# Side-chain replacements in a minibinder against a tail completion protein

The target was a tail completion protein from unclassified Caudoviricetes.

Target sequence: MSKRMLIRDVLMKAIQKSNEDYKLFYNPVSNTNLTYPCILYKRSAVRQRHADNIRYHTHESYEITVIDKRVESPVIDILLDSQYCVYENEFIVDNMHHTILKINTGGLANG

Starting binder sequence: SSGLSPEELARAIAAAEVEAQPIVEEFKAELRRKGASLVSSEAGLRFIARVLEEARRFAREHGVSEKRIEDAMEDFAMQVWLQYENNN

A model of the two together, with the target as the first chain:
């Protein structure tokens, strides 16, 4: 099962646990009509070699964006409580809160 | 292939996506006919497998990296799957 599928399963479980109706998108194109609240995910760029000199530099990362009108979307705490997600950033665009999380699927997911 | 430029690879990926469109339309038709929830994701898994099979054939026919085409086509298929699932 690919990483895209494993991460889908992680996100779907978090959505179910939140009891909220999030729509899930993978790497949506710019003209996709999003519905809110939603969760987007995509692959991050490959890490730079010398930035990983003391760590394994083959790690894949996925970026997760939670978009919600609410200040704190319920799914975020569920994702942060998992061992998989790390908070990165947040910002507001068009009165929608965007929360950026990272999932590292390389050396941290299975060891 | 021995080092496609980024532009050449992007064109190859776009062409592979075009050739996969019949598979995309069959997937959409299956979901419309069944009207079922895809929580189990069996239809989605079959769809991805078919798209990856087409990607491998395309790569061999055009002399491009199987791994690179498969990777890009999995991105494409996953994108299609979730976008269509959201609309049902």
């Amino acid at each position: 099962m690919s990483k895209r599928m494993l991460i889908r399963d992680v996100l779907m479980k978090a959505i179910q646990k939140s009891n909220e109706d999030y729509k899930l998108f993978y790497n949506p194109v710019s003209n996709t009509n999003l519905t809110y609240p939603c969760i987007l995910y995509k692959r991050s760029a490959v890490r730079q070699r010398h930035a990983d000199n003391i760590r394994y530099h083959t790690h894949e990362s996925y970026e997760i964006t939670v978009i919600d009108k609410r200040v704190e979307s319920p799914v975020i705490d569920i994702l942060l409580d998992s061992q998989y997600c790390v908070y990165e950033n947040e910002f507001i665009v068009d009165n929608m809160h965007h929360t950026i999380l990272k999932i590292n699927t390389g050396g941290l997911a299975n060891g | 292939s021995s080092g496609l430029s980024p532009e050449e690879l992007a064109r190859a990926i776009a062409a592979a996506e075009v050739e996969a469109q019949p598979i995309v339309e069959e997937f959409k038709a299956e979901l419309r006919r069944k009207g079922a929830s895809l929580v189990s994701s069996e239809a989605g898994l079959r769809f991805i497998a078919r798209v990856l099979e087409e990607a491998r054939r395309f790569a061999r026919e055009h002399g491009v990296s199987e791994k690179r085409i498969e990777d890009a086509m999995e991105d494409f298929a996953m994108q299609v799957w979730l976008q269509y699932e959201n609309n049902n």

All structures and binding outcomes were computed, and none was measured.

## Round 1: D75E + M78F

In binder helix 3, D75 formed salt bridges with target R4 and R43 and hydrogen-bonded to Y26, while M78 lay against target R4, M5, R8 and Y26. The predicted effect of D75E + M78F on affinity was strongly detrimental. No reliable binding pose emerged, possibly because the larger side chains crowded this site. The starting design remained the reference.

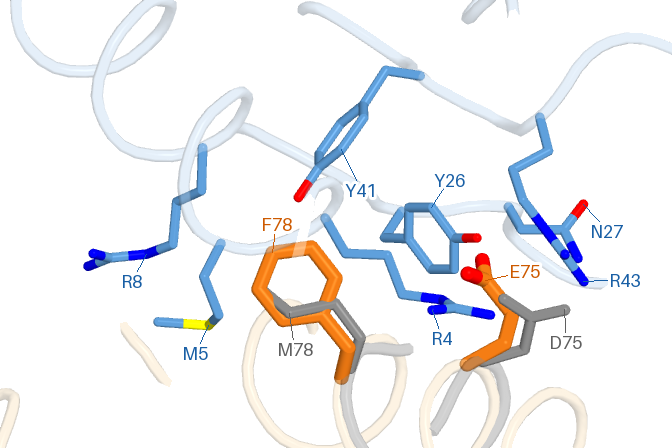
D75E + M78F overlaid on the earlier pose near target R4, Y26 and R43, with old side chains gray, new ones orange and target residues blue. The close-ups each come from a single predicted structure, whose polar contacts are dashed; the description keeps to bonds found in a majority of the models.

## Round 2: L38K + I69M + Q83D

Binder loop residue L38 grazed target R8. In helix 3, I69 made no persistent contact and Q83 touched target T32. The replacements greatly improved predicted binding, and the variant became the reference. K38 only brushed target R8 and M12, and neither M69 nor D83 held a contact. Binder Q79 gained a hydrogen bond to the target Y26 backbone, but D75 lost its bridge to target R43. These contacts did not readily explain the gain.

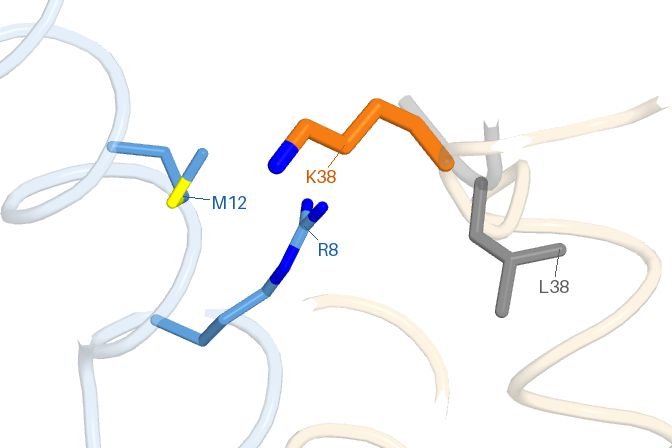
L38K beside target R8 and M12.

## Round 3: L45F + D71Y

L45, in binder helix 2, rested on target M1 and M5, and D71, in helix 3, paired with target R43. With L45F + D71Y, modelled binding weakened sharply. F45 kept only M5, while Y71 leaned on R43 and made a backbone hydrogen bond with target R4. Losing the charge pair plausibly contributed.

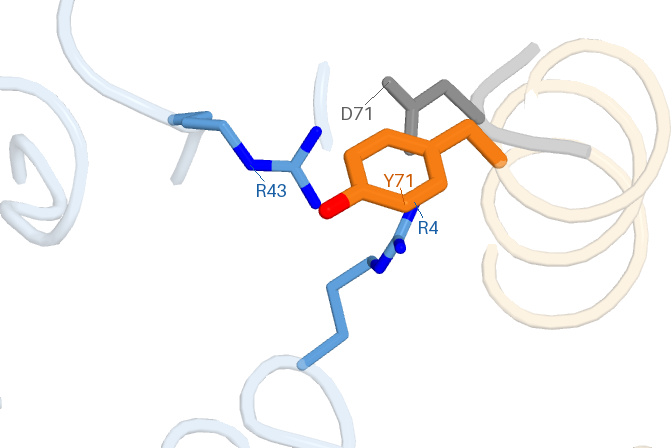
D71Y with target R4 and R43.

## Round 4: W81Q + N86W

In binder helix 3, W81 covered target M5 and R8, and N86 hydrogen-bonded to target K23 and the L24 backbone. Much weaker binding was computed for W81Q + N86W. The binder could not be placed reliably, so the cause was uncertain, although tryptophan may have fitted poorly where a small amide had met the target strand.

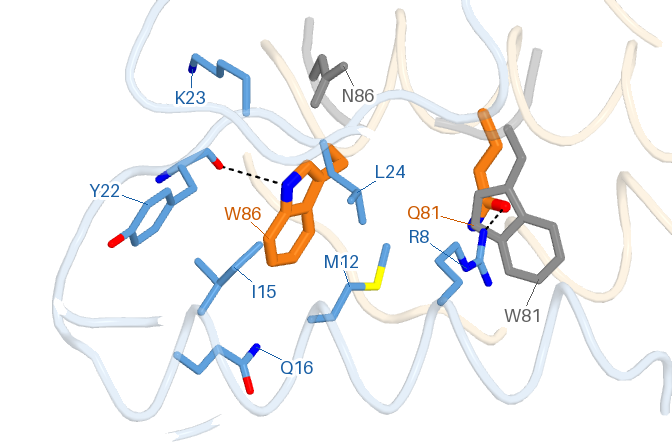
W81Q + N86W near target R8, M12, K23 and L24.

## Round 5: L45Q + Y84W

Binder L45 touched target M1 and M5, whereas Y84, in helix 3, had no lasting contact. With L45Q + Y84W, the binder was predicted to bind more tightly and became the reference. Q45 retained M5, and W84 made no stable contact, leaving the improvement unexplained.

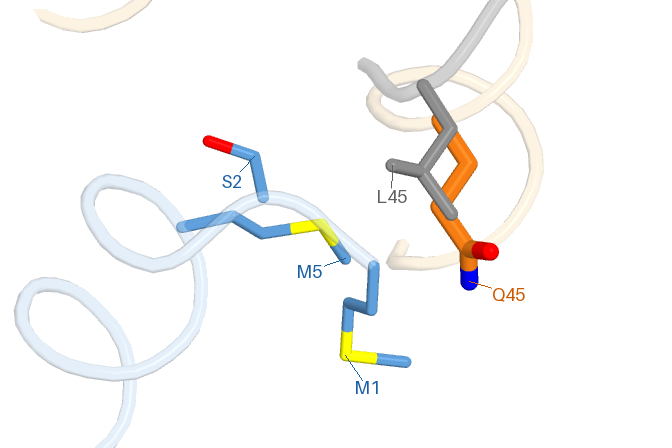
L45Q beside target M1, S2 and M5.

## Round 6: L82W + E85Y

In binder helix 3, L82 nestled among target L24, F25, Y26 and Y41, and E85 formed a salt bridge with target R8. In silico, the variant's affinity declined steeply relative to the reference. W82 reached target R8 and M12, and Y85 met target Y22 and L24. The pose shifted, breaking the links from binder D71 to target R43 and from binder E74 to target S2. The bulky rings probably forced this rearrangement.

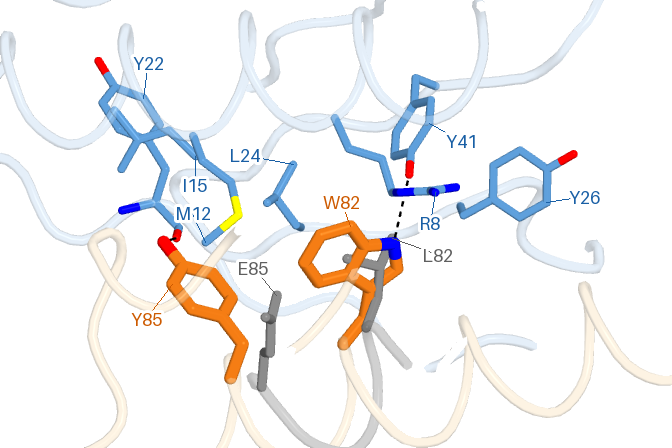
L82W + E85Y among target R8, M12, Y22, L24 and Y41.

## Round 7: S41M + W81D + E85Q

S41, in binder helix 2, skimmed target M1 and M5. Binder W81 covered target M5 and R8, and E85 paired with that arginine. The expected effect on affinity was severely detrimental. M41 touched target D9, D81 took over the R8 salt bridge, and Q85 met target M12. Binder Q79 and L82 both lost contacts, suggesting that the relocated charge pair could not compensate for a poorer fit nearby.

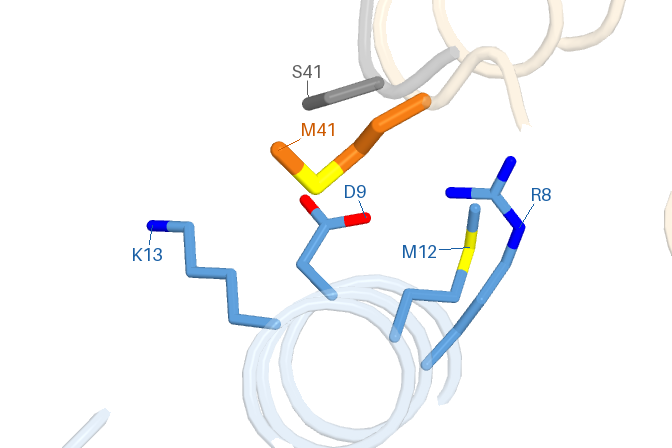
S41M near target R8, D9, M12 and K13, with the old binder overlaid on the new pose.

## Round 8: K38R + Q79M + L82D

Binder K38 touched target M12, Q79 in helix 3 hydrogen-bonded to the target Y26 and N27 backbone, and L82 occupied the target's aromatic patch. Together the replacements greatly reduced predicted binding. R38 only grazed M12, and M79 lost both hydrogen bonds. D82 paired with target R8 and hydrogen-bonded to Y26 and Y41, but these bonds may not have repaid the cost of stripping water from a carboxylate.

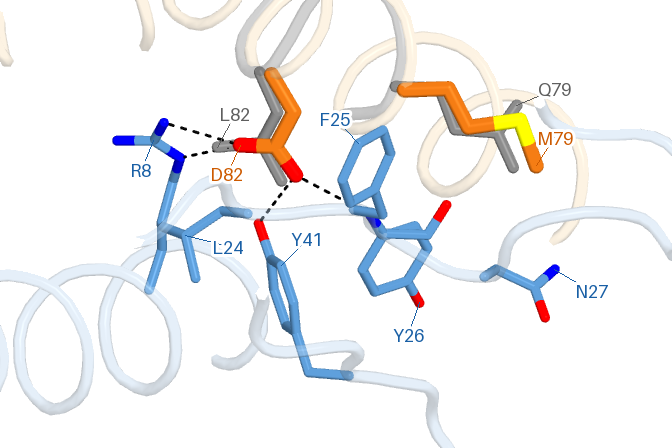
Q79M + L82D with target R8, Y26, N27 and Y41.

## Round 9: K67R + L82G + E85W

In binder helix 3, K67 had no regular partner, L82 sat against target L24, F25, Y26 and Y41, and E85 bridged to target R8. With these replacements, modelled binding weakened greatly. R67 remained unengaged, G82 scarcely reached L24, and W85 lay on target M12. Lost packing, the missing salt bridge and glycine's low helix propensity were all plausible causes.

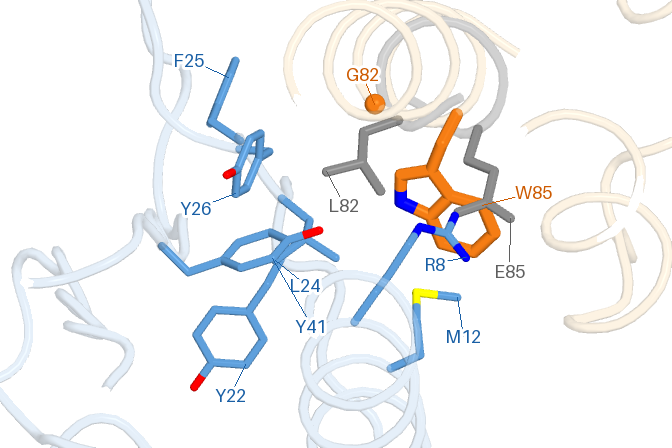
L82G + E85W near target R8, M12, L24 and Y41.

## Round 10: M78I + W81I

Binder M78 contacted target R4, R8 and Y26, and W81 lay over target M5 and R8. Tighter binding was computed for M78I + W81I, which became the reference. I78 fitted against R4, M5 and Y26, while I81 only brushed M5. New hydrogen bonds joined binder V39, S41 and Q45 to target R8, D9 and S2, respectively. The more compact side chains may have let helix 2 and the adjoining loop settle onto the target.

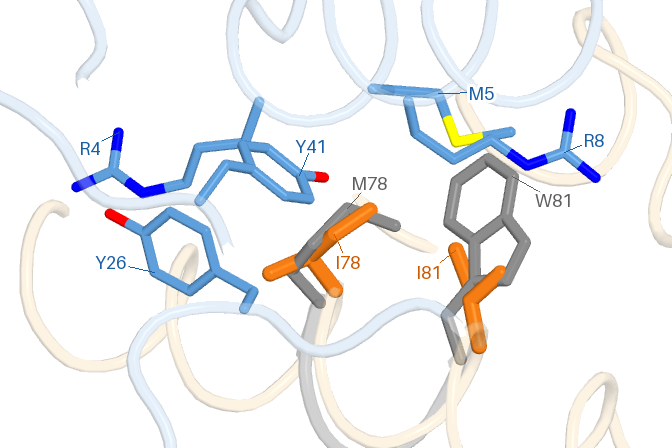
M78I + W81I against target R4, M5, R8 and Y26.

## Round 11: Q45A + L82D

Binder Q45 touched target M1, S2 and M5 and hydrogen-bonded to the S2 backbone, while L82 filled the target's aromatic patch. With Q45A + L82D, the binder was predicted to bind far less tightly. A45 held no contact, and D82 made the same polar bonds as in round 8. Both a looser hold on the target's N-terminus and a charge in a nonpolar site probably mattered.

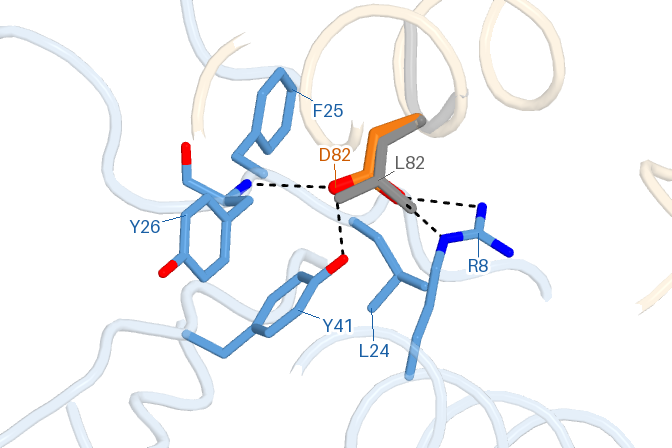
L82D among target R8, L24, F25, Y26 and Y41.

## Round 12: S41N + Q79V + E85Q

Binder S41 hydrogen-bonded to target D9 and Q79 to the target Y26 and N27 backbone, while E85 paired with target R8. In silico, the variant's affinity declined relative to the reference. N41 and V79 still touched D9 and Y26, respectively, but without hydrogen bonds, and Q85 held R8 through a hydrogen bond alone. Weaker polar pairing was the likely cause.

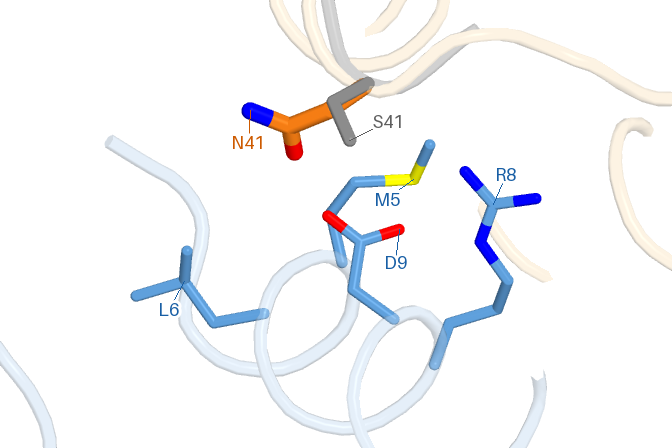
S41N beside target M5, L6, R8 and D9.

## Round 13: E74Q + I78Y

In binder helix 3, E74 hydrogen-bonded to target S2 and formed a salt bridge with R4, while I78 contacted target R4, M5 and Y26. The predicted effect on affinity was highly detrimental. No dependable pose was found, perhaps because a charge was removed and a large ring added beside the same arginine.

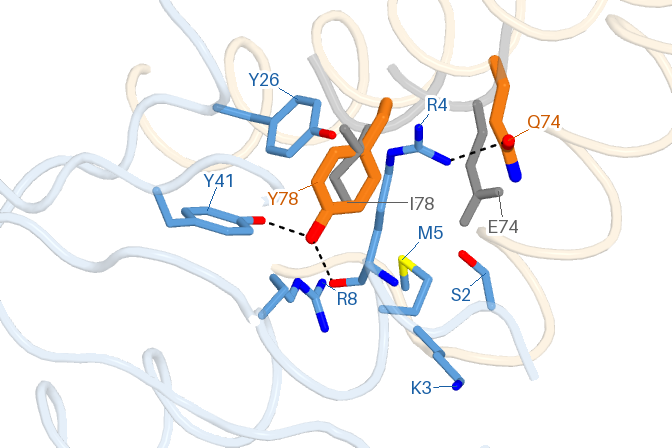
E74Q + I78Y near target S2, R4, M5 and Y26.

## Round 14: G44V + Q79M

G44, in binder helix 2, lightly touched target M5, and Q79 bonded to the target Y26 and N27 backbone. The variant greatly reduced expected binding. V44 pressed on M5, M79 touched Y26 and N27 without hydrogen bonds, and binder Q45 and I48 lost target S2. Valine may have wedged helix 2 away, compounding the loss of the glutamine amide.

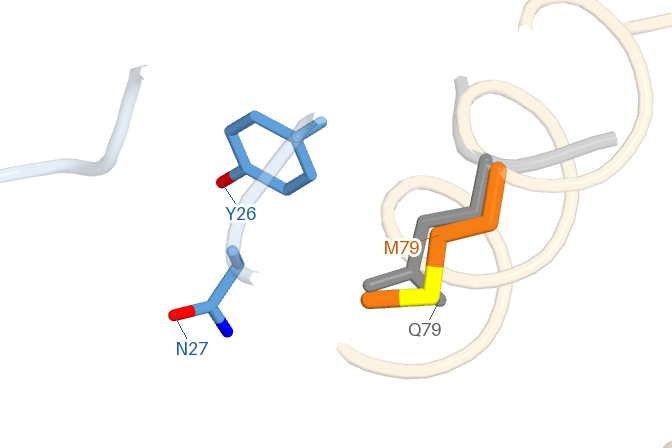
Q79M beside target Y26 and N27.

## Round 15: D75A + Q79I + E85A

Binder D75 bonded to target R4 and Y26, Q79 to the target backbone, and E85 to target R8. With all three replaced, predicted binding weakened drastically. The complex had no trustworthy pose, consistent with nonpolar side chains being unable to supply those salt bridges and hydrogen bonds.

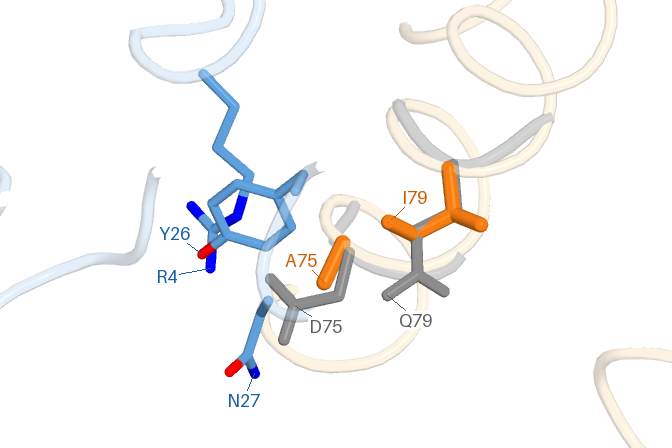
D75A + Q79I overlaid on the earlier pose near target R4, Y26 and N27.

## Round 16: E74N + I78Y

Binder E74 engaged target S2 and R4, and I78 lay against target R4, M5 and Y26. Far weaker binding was computed for E74N + I78Y, again without a reliable pose. As in round 13, the lost charge could not be separated from the added bulk.

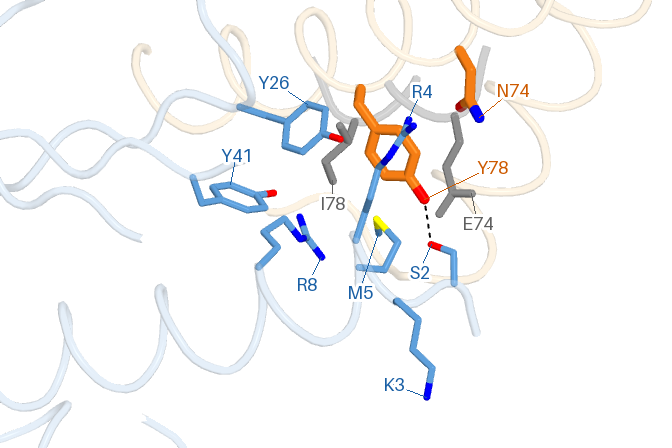
E74N + I78Y near target S2, R4, M5 and Y26.

## Combined replacements: L38K + L45Q + I69M + M78I + W81I + Q83D + Y84W

The best design carried the replacements from rounds 2, 5 and 10. Its interface was modelled confidently, and its predicted binding was far better than that of the starting design.

Final binder sequence: SSGLSPEELARAIAAAEVEAQPIVEEFKAELRRKGASKVSSEAGQRFIARVLEEARRFAREHGVSEKRMEDAMEDFAIQVILDWENNN

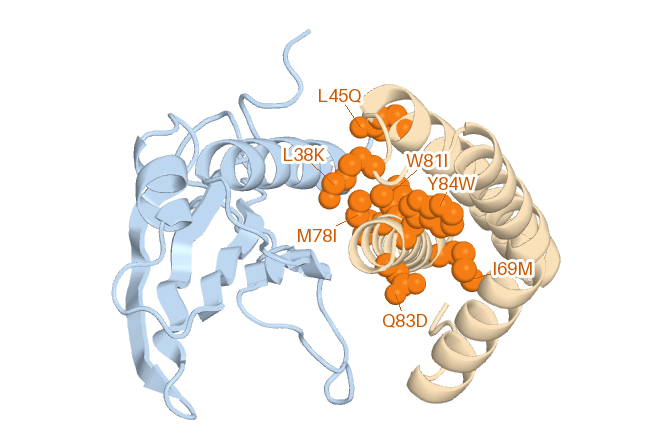
The final complex, with the target pale blue, the binder pale orange and side chains that differ from the start as orange spheres.

## What the predictions favored

Replacements were always tested in groups, so preferences at single positions remained inferences. Binder helix 3 carried most of the interface. The predictions favored acidic side chains facing the target's arginines: D71 for R43, E74 and D75 for R4, and E85 for R8. They also favored amides at binder Q79 and N86 to bond to the target backbone, leucine at 82 against target L24, F25, Y26 and Y41, and compact aliphatic residues at binder positions 78 and 81.

On helix 2, the favored arrangement had a small hydrogen-bonding S41 facing target D9, minimal bulk at G44, and Q45 and I48 against target S2 and M5. In the adjoining loop, K38 and V39 met target M12 and R8.

The predictions argued against neutralizing the binder's interface acids, removing the amide at 79, placing aromatic rings at 78, 82, 85 or 86, making 81 polar, or putting aspartate or glycine at 82. New salt bridges from 81 or 82 did not rescue variants that gave up nonpolar packing there.